# Redesigning a helical minibinder against a peptidase C39-like domain

The target is a peptidase C39-like domain-containing protein from Eubacteriales. Its partner is an 89-residue helical minibinder. The structures and binding calls below are all computed, and none comes from an assay.

Target sequence: MIKKIPKETTTYHFYNANPKGRRTTDCVVRAICTALEQDYNTTVMELAEMQCKTGFDDGDKKLYDKYLQSKGWVKHNQPKKRDNTKFTGKEFCKELNCNIAAVGVTVIANIGGHHIVCIKEHYDGDAYGLHKVYDIWDSTDGCIGNYWTKAR

Starting binder sequence: MSLVDVLIRELKKLKKEKSGDPHLGAFAKAALKKAKELKGKKMSEKELVRKVTNAGAKAIPGLSKKEKRKIARKQAVKLADAYLKEQAQ

Predicted complex (target, then binder):
Amino acid sequence: MIKKIPKETTTYHFYNANPKGRRTTDCVVRAICTALEQDYNTTVMELAEMQCKTGFDDGDKKLYDKYLQSKGWVKHNQPKKRDNTKFTGKEFCKELNCNIAAVGVTVIANIGGHHIVCIKEHYDGDAYGLHKVYDIWDSTDGCIGNYWTKAR
Amino acid sequence: MSLVDVLIRELKKLKKEKSGDPHLGAFAKAALKKAKELKGKKMSEKELVRKVTNAGAKAIPGLSKKEKRKIARKQAVKLADAYLKEQAQ
Repeated sequence: MIKKIPKETTTYHFYNANPKGRRTTDCVVRAICTALEQDYNTTVMELAEMQCKTGFDDGDKKLYDKYLQSKGWVKHNQPKKRDNTKFTGKEFCKELNCNIAAVGVTVIANIGGHHIVCIKEHYDGDAYGLHKVYDIWDSTDGCIGNYWTKAR
Repeated sequence: MSLVDVLIRELKKLKKEKSGDPHLGAFAKAALKKAKELKGKKMSEKELVRKVTNAGAKAIPGLSKKEKRKIARKQAVKLADAYLKEQAQ
């Protein structure tokens, strides 16, 4: 079966940072390197170095929390809508896209419980663009958990 | 001050300061024109900043699309920060 590239939407953009083009379970590396605008292989090596320094398991969220903190990113509690319900990825993008404070802000977010994505302004053609979830499938129906930002 | 008024003020300042810069001068001129055209129209604050900075970036001569986007993003952040600073006073 030929693998399809998922359809572009106003809140989702297909992007696979894996340099070999493989669609694997490398979401932590993909989200981080995309958000940091950092080489994928460099990201793998720096996470491994952090694992060596801290002893956290490679699947432990504390590992990439520590890594992001070392890169100057700040972790935020799960956002809630005014009615105290969770945001989906779609809803969170729409919220960012109405908020002047989100201009130029790149986000790394927990989505759907165990998954991590980059959410950033997507530049299409000639245009400074809308915040979209960058992922290898359209994960935007998943609920947003904790997220990270970097001071701009 | 409203966001569009902050944009007009800051873009007038940029146009004056960078009149001799072929990139930022062109950016400021086009972005200022767009901000004036959008004054009084209903749209979200981010959409207003986005449309204004995209118009500025489109007018920049001689740069790649990637370089124009980088300038647009940097200017969008500066304009947003100017507005947020105004609102905090």

The starting design lays its third and fourth helices across the target. On helix 3, binder Lys46 forms a salt bridge with target Glu121 and hydrogen bonds with target Asn97 and His131. Nearby, binder Val49 touches target Ile100, while binder Arg50 and Asn54 reach target Tyr128. On helix 4, binder Ala80, Tyr83 and Leu84 cover target Ile100, and binder Asp81 pairs with target Arg152. This design is the first running best.

## 1. Methionine in place of Arg50, tyrosine in place of Thr53

Per the run, this double mutation on helix 3 appears to be neutral for predicted binding, so the starting design stays the running best. Arg50 rests on target Tyr128 and Gly129; Met50 keeps only Tyr128. Thr53 grazes Tyr128, and Tyr53 finds no steady partner. The modest starting contacts may explain why so little changes.

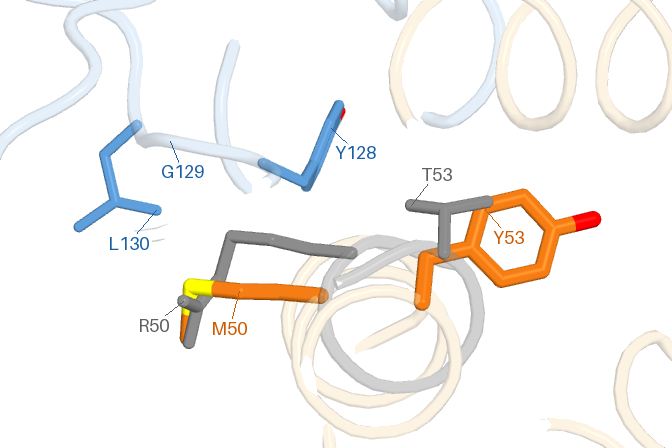
Methionine in place of Arg50 and tyrosine in place of Thr53, with the old side chains gray, the new ones orange, and target Tyr128, Gly129 and Leu130 blue. Only one of the repeated predictions is pictured each time, with dashes for its possible hydrogen bonds; some don't hold up in repeat predictions, and the text doesn't count them.

## 2. Leucine in place of Lys65, proline in place of Tyr83

With both helix 4 mutations, predicted binding is much weakened relative to the running best, which is retained. Lys65 only brushes target Gly125, whereas Tyr83 lies against target Ile100. The mutant's placement is too uncertain to compare contacts. Proline is a poor fit within a helix, so disruption there is a plausible cause, though the two mutations are not separated.

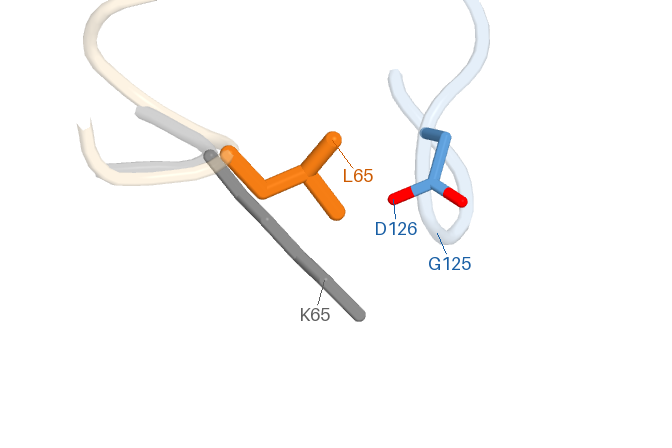
Leucine in place of Lys65, laid onto the earlier design's pose, near target Gly125 and Asp126.

## 3. Glutamine in place of Asn54, glutamate in place of Leu84

This pair was evaluated for its effect on predicted binding, and the call is strongly unfavorable; the running best stands. On helix 3, Asn54 hydrogen-bonds to the backbone of target Tyr128, but Gln54 shifts to target Ala127. On helix 4, Leu84 covers target Ile100 and Ala101, while Glu84 instead forms a salt bridge with target Arg152. The new charge pair probably does not repay the lost nonpolar contact.

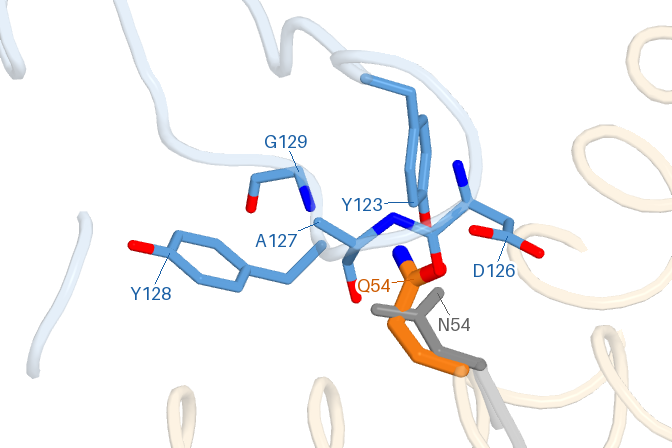
Glutamine in place of Asn54, near target Tyr123, Asp126, Ala127, Tyr128 and Gly129.

## 4. Methionine in place of Asn54, tyrosine in place of Leu84

Once these two mutations are introduced, the binder becomes a much weaker one by prediction, and the running best is unchanged. They replace the Asn54 hydrogen bond to the Tyr128 backbone and the Leu84 contact with target Ile100 and Ala101. No reliable placement emerges for the mutant, so its contacts cannot say which change matters more.

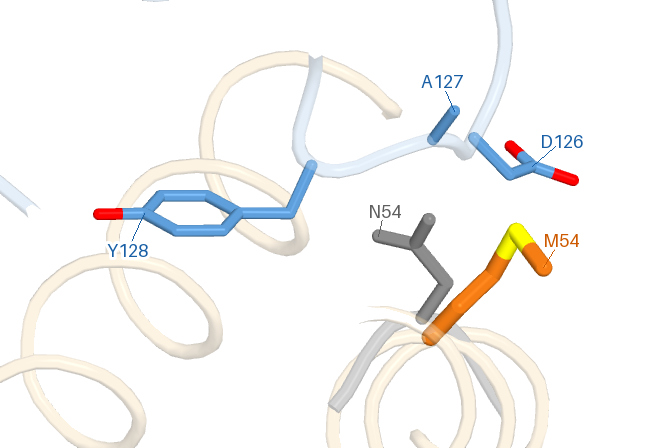
Methionine in place of Asn54, near target Asp126, Ala127 and Tyr128.

## 5. Leucine in place of Ala80, asparagine in place of Leu84

If both mutations were made, predicted binding would probably be badly compromised; the running best is kept. Both positions face the target from helix 4: Ala80 against Ile100 and Val103, Leu84 against Ile100 and Ala101. The model does not settle on a mutant interface. A larger residue at 80 and a polar one at 84 may both suit this nonpolar patch poorly, but their effects remain entangled.

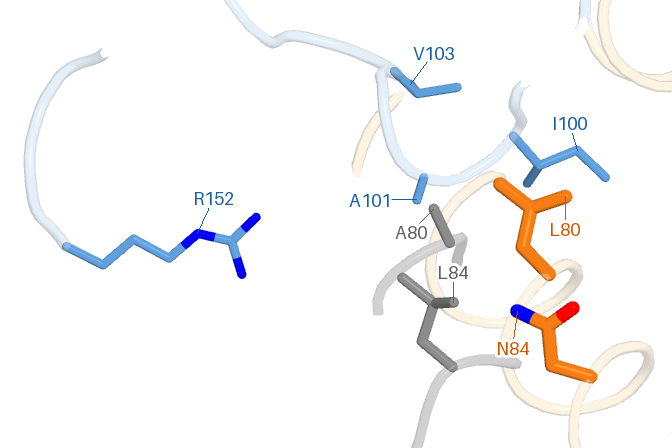
Leucine in place of Ala80 and asparagine in place of Leu84, near target Ile100, Ala101, Val103 and Arg152.

## 6. Aspartate in place of Arg50, leucine in place of Asn54

Per the run, this helix 3 pair appears to be neutral for predicted binding, and the running best stays put. Asp50 still touches target Tyr128 but brings a negative charge near target Glu121. Leu54 keeps contact with Tyr128 without the backbone hydrogen bond. Binder Lys46 also trades its hydrogen bonds to Asn97 and His131 for one to the Gly129 backbone. These gains and losses may roughly cancel.

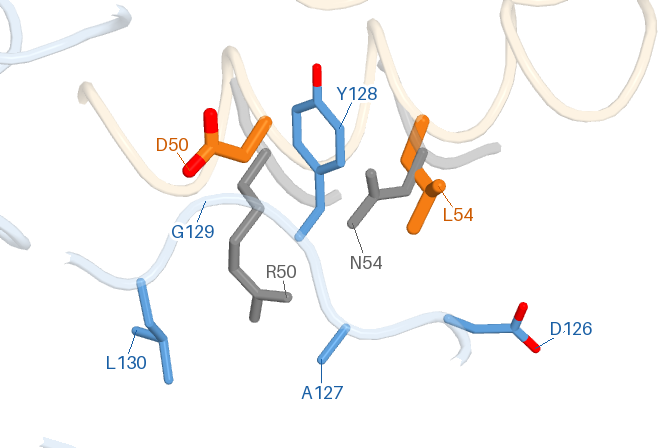
Aspartate in place of Arg50 and leucine in place of Asn54, near target Asp126, Ala127, Tyr128, Gly129 and Leu130.

## 7. Arginine in place of Lys46, asparagine in place of Val49

With this helix 3 pair, predicted binding is improved relative to the running best, and the mutant takes its place. Lys46 already pairs with target Glu121 and hydrogen-bonds to Asn97 and His131. Arg46 keeps those links, adds hydrogen bonds to Tyr128 and the Leu96 backbone, and touches more of the surrounding surface. Asn49 retains contact with Ile100. Arginine's larger, multiply hydrogen-bonding head group plausibly helps, although Asn49 arrives with it.

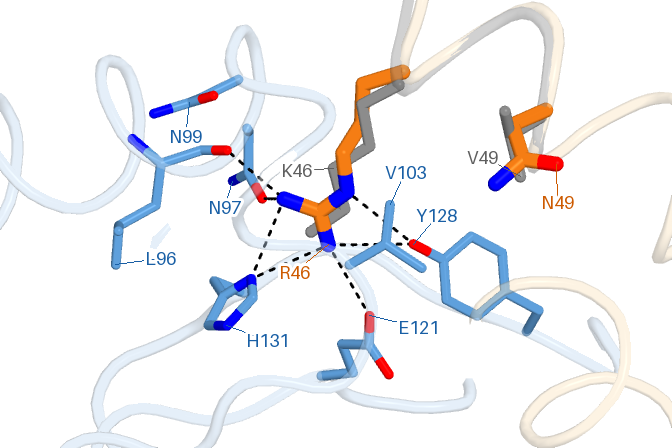
Arginine in place of Lys46 and asparagine in place of Val49, near target Leu96, Asn97, Asn99, Val103, Glu121, Tyr128 and His131.

## 8. Lysine in place of Arg46, isoleucine in place of Val77

This pair was evaluated for its effect on predicted binding, and the call is unfavorable, so the Arg46/Asn49 design remains the running best. Lys46 preserves the Glu121 salt bridge but loses the hydrogen bond to Tyr128 and contact with Leu130. On helix 4, Ile77 keeps Val77's contacts with target Val103 and Arg152 and adds Gly104. The reduced reach of Lys46 is the likelier liability, though it is not tested alone.

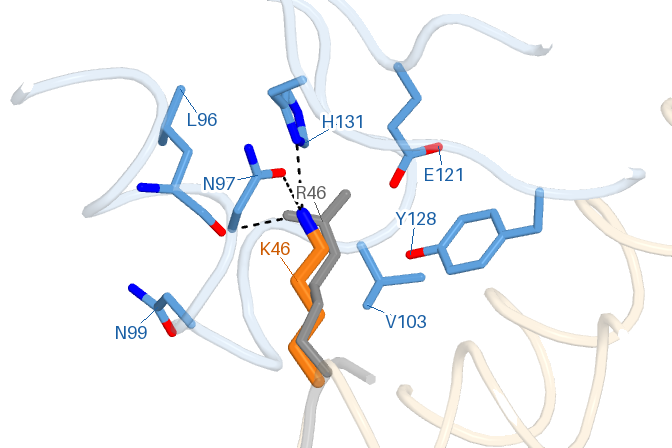
Lysine in place of Arg46, near target Leu96, Asn97, Asn99, Val103, Glu121, Tyr128 and His131.

## 9. Isoleucine in place of Ser44, leucine in place of Ala76

Once this pair is introduced, the binder becomes a much weaker one by prediction; the running best is retained. Ser44, in the loop before helix 3, barely meets target Asn97. Ala76, on helix 4, sits against target Tyr128. The mutant's position is unresolved, so the contacts offer no firm explanation. Added bulk at 76 could crowd the interface, but Ile44 may contribute too.

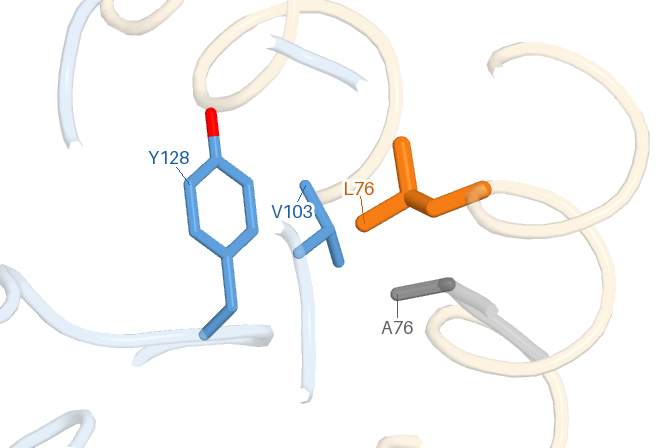
Leucine in place of Ala76, near target Val103 and Tyr128.

## 10. Glutamate in place of Arg50, arginine in place of Ala72

If these mutations were made, predicted binding would probably be compromised, and the running best holds. Glu50 keeps Tyr128 but loses Gly129 and Leu130, and it sits near the like-charged target Glu121. On helix 4, Arg72 exchanges Ala72's contact with target Ala127 for a hydrogen bond to Tyr123. Charge repulsion at 50 may outweigh that new bond.

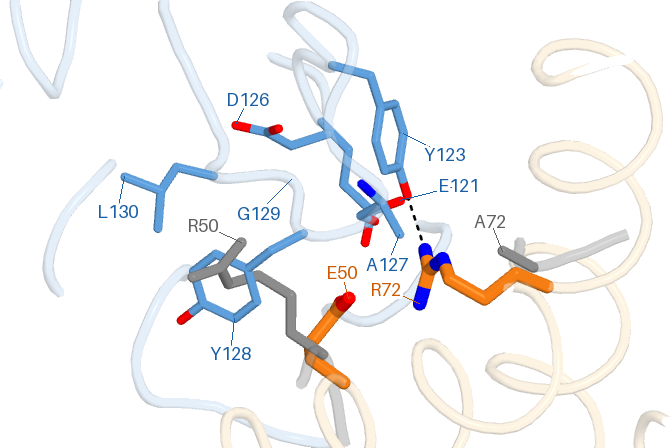
Glutamate in place of Arg50 and arginine in place of Ala72, near target Glu121, Tyr123, Asp126, Ala127, Tyr128, Gly129 and Leu130.

## 11. Valine in place of Thr53, isoleucine in place of Val77

Per the run, this pair appears to boost predicted binding, and the mutant becomes the running best. Thr53 only skims target Tyr128, while Val53 makes fuller contact. Ile77 keeps Val103 and Arg152 and adds Gly104. Binder Asn49 also gains a hydrogen bond to Tyr128. Better nonpolar coverage from both helices is a reasonable explanation, with credit shared between the mutations.

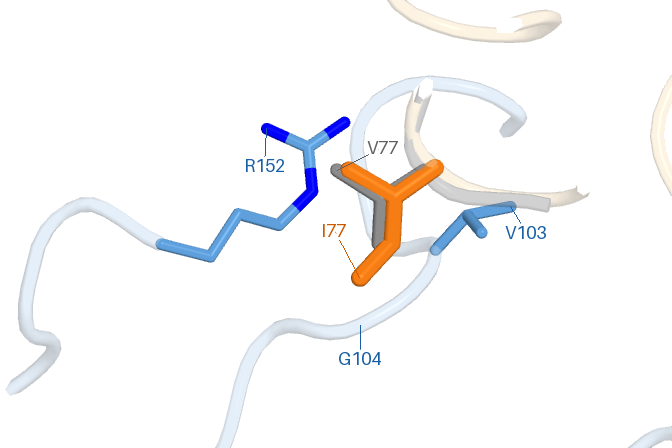
Isoleucine in place of Val77, near target Val103, Gly104 and Arg152.

## 12. Valine in place of Asn49, tyrosine in place of Arg50

With this pair, predicted binding is weakened relative to the running best, which is kept. Val49 still meets Ile100 but loses Asn49's contact and hydrogen bond with Tyr128. Arg50 now forms a salt bridge with target Asp126; Tyr50 gives that up for a hydrogen bond to Glu121 and broader contact. The lost polar and charged links probably cost more than the added contact returns.

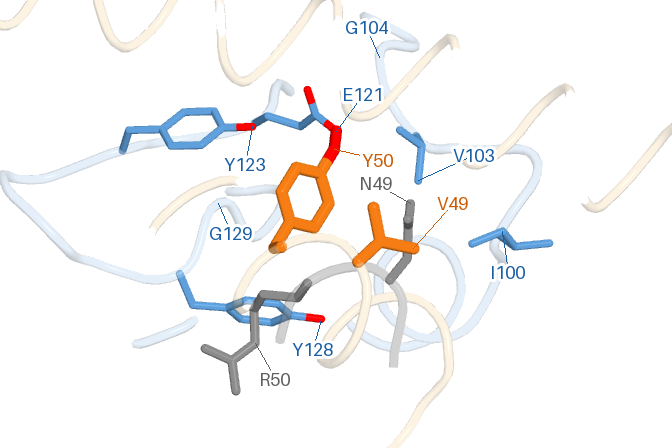
Tyrosine in place of Arg50 and valine in place of Asn49, near target Ile100, Val103, Gly104, Glu121, Tyr123, Tyr128 and Gly129.

## 13. Isoleucine in place of Leu3, tryptophan in place of Asn49

This pair was evaluated for its effect on predicted binding, and the call is strongly unfavorable; the running best survives. Ile3, on helix 1, contacts target Ile100 more fully than Leu3 does. Trp49 touches Ile100, Val103 and Tyr128 but lacks Asn49's hydrogen bond to Tyr128. Binder Arg46 also loses its hydrogen bond to Asn97. Tryptophan's bulk may disturb this neighborhood.

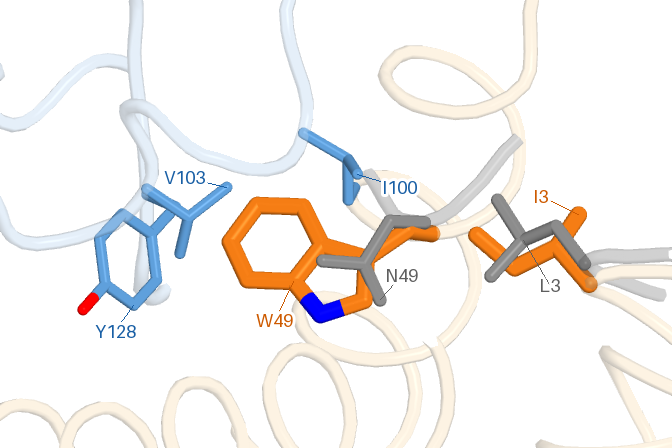
Tryptophan in place of Asn49 and isoleucine in place of Leu3, near target Ile100, Val103 and Tyr128.

## 14. Lysine in place of Arg46, leucine in place of Asn49

Once both mutations are introduced, the binder becomes a weaker one by prediction, leaving the running best in place. Arg46 holds Glu121 and hydrogen-bonds to Asn97, His131 and the backbones of Leu96 and Gly129. Lys46 loses all of those links, keeping only nonbonded contacts. Leu49 adds Val103 but forfeits the hydrogen bond to Tyr128. The loss of polar anchoring is a likely reason.

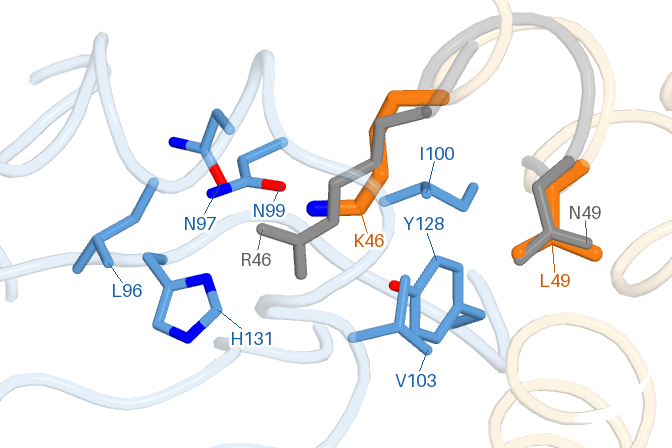
Lysine in place of Arg46 and leucine in place of Asn49, near target Leu96, Asn97, Asn99, Ile100, Val103, Tyr128 and His131.

## 15. Lysine in place of Arg46, aspartate in place of Asn54

If this pair were made, predicted binding would probably be badly compromised, so the running best stays. Lys46 keeps most of Arg46's links but loses those to Gly129 and Tyr128. Asn54 hydrogen-bonds to target Asp126 and to the backbones of Ala127 and Tyr128; Asp54 loses these bonds and faces Asp126 with a like charge. That repulsion plausibly adds to the cost of Lys46.

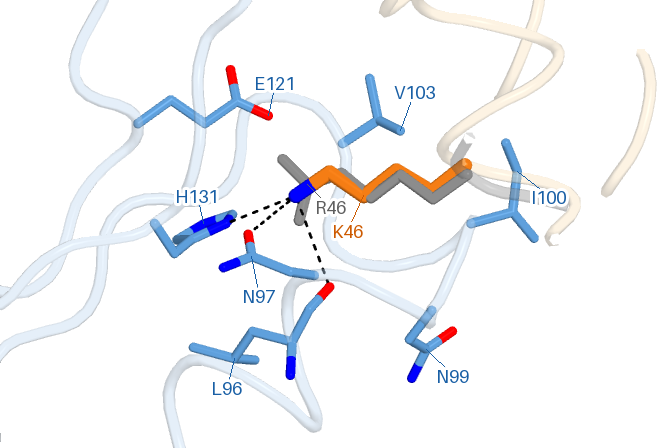
Lysine in place of Arg46, near target Leu96, Asn97, Asn99, Ile100, Val103, Glu121 and His131.

## 16. Leucine in place of Glu45, lysine in place of Arg46

Per the run, this pair appears to compromise predicted binding severely, and the running best is unchanged. Leu45 gains contact with target Ile100, which Glu45 barely reaches. Lys46 keeps the Glu121 salt bridge but loses the Gly129 backbone link, and binder Asn49 lets go of Tyr128. The weakened polar network may contribute, but the contacts do not fully account for so large a drop.

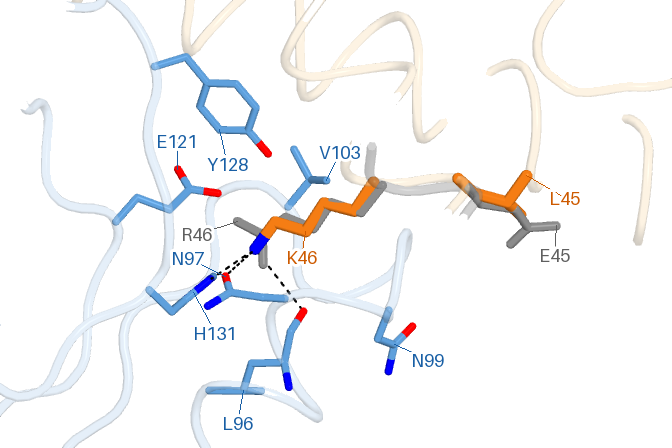
Lysine in place of Arg46 and leucine in place of Glu45, near target Leu96, Asn97, Asn99, Val103, Glu121, Tyr128 and His131.

## 17. Tyrosine in place of Arg50, threonine in place of Val53

With this pair, predicted binding is much weakened relative to the running best, which is not replaced. Tyr50 still touches Tyr128 but cannot maintain Arg50's salt bridge with Asp126. Thr53 has no steady target contact, whereas Val53 rests on Tyr128. Asn49 and Arg46 also lose their Tyr128 contacts. Losing charge pairing and nonpolar coverage together is a plausible cause.

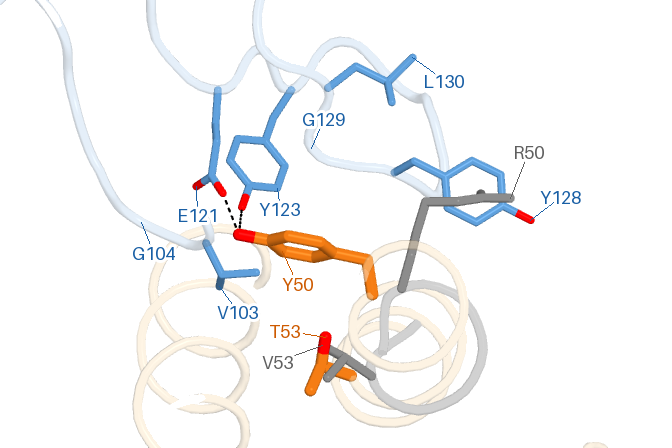
Tyrosine in place of Arg50 and threonine in place of Val53, near target Val103, Gly104, Glu121, Tyr123, Tyr128, Gly129 and Leu130.

## The resulting design

The overall best is the mutant from trial 11, carrying Arg46, Asn49, Val53 and Ile77. Its predicted binding is far better than the starting design's, and its modelled interface is confident. Whether it binds in reality is unknown.

Final binder sequence: MSLVDVLIRELKKLKKEKSGDPHLGAFAKAALKKAKELKGKKMSERELNRKVVNAGAKAIPGLSKKEKRKIARKQAIKLADAYLKEQAQ

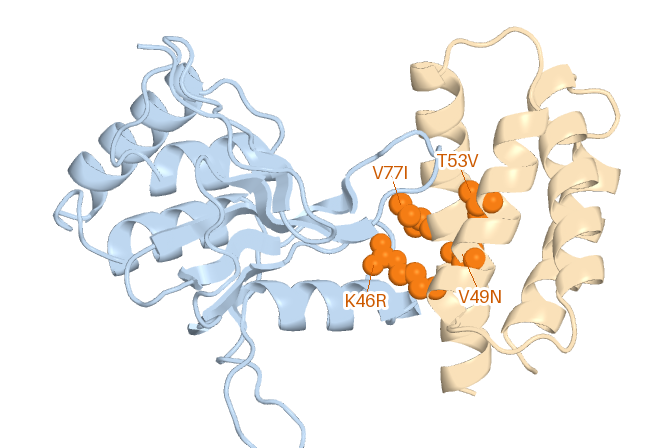
The whole final complex, with the target pale blue, the binder pale orange, and the side chains that differ from the start shown as orange spheres.

## What this target wants from a binder

The predictions favor a polar, positively charged anchor at binder position 46, set among target Asn97, Glu121 and His131. Arginine is the preferred choice: every return to lysine accompanies a loss, though always alongside another mutation. At 49, asparagine can serve both Ile100 and Tyr128; valine, leucine and tryptophan all appear in weaker mutants.

Around target Tyr128, the predictions favor a small nonpolar side chain at 53, such as valine. Arginine at 50 suits nearby Asp126 in the final design, although its replacement was tolerated in the starting context. Asparagine at 54 is useful but not strictly essential, since leucine was also tolerated there early on. Acidic residues near Glu121 or Asp126 are a risk rather than a proven fault.

On helix 4, the predictions favor isoleucine at 77 and caution around Ala76, Ala80, Tyr83 and Leu84, which line the contact with Tyr128, Ile100 and their neighbors. Every mutant altering Leu84 fares much worse, but never with that change alone. Extra bulk at 76 or 80, proline at 83, and polar or charged groups at 84 are therefore best avoided until tested singly.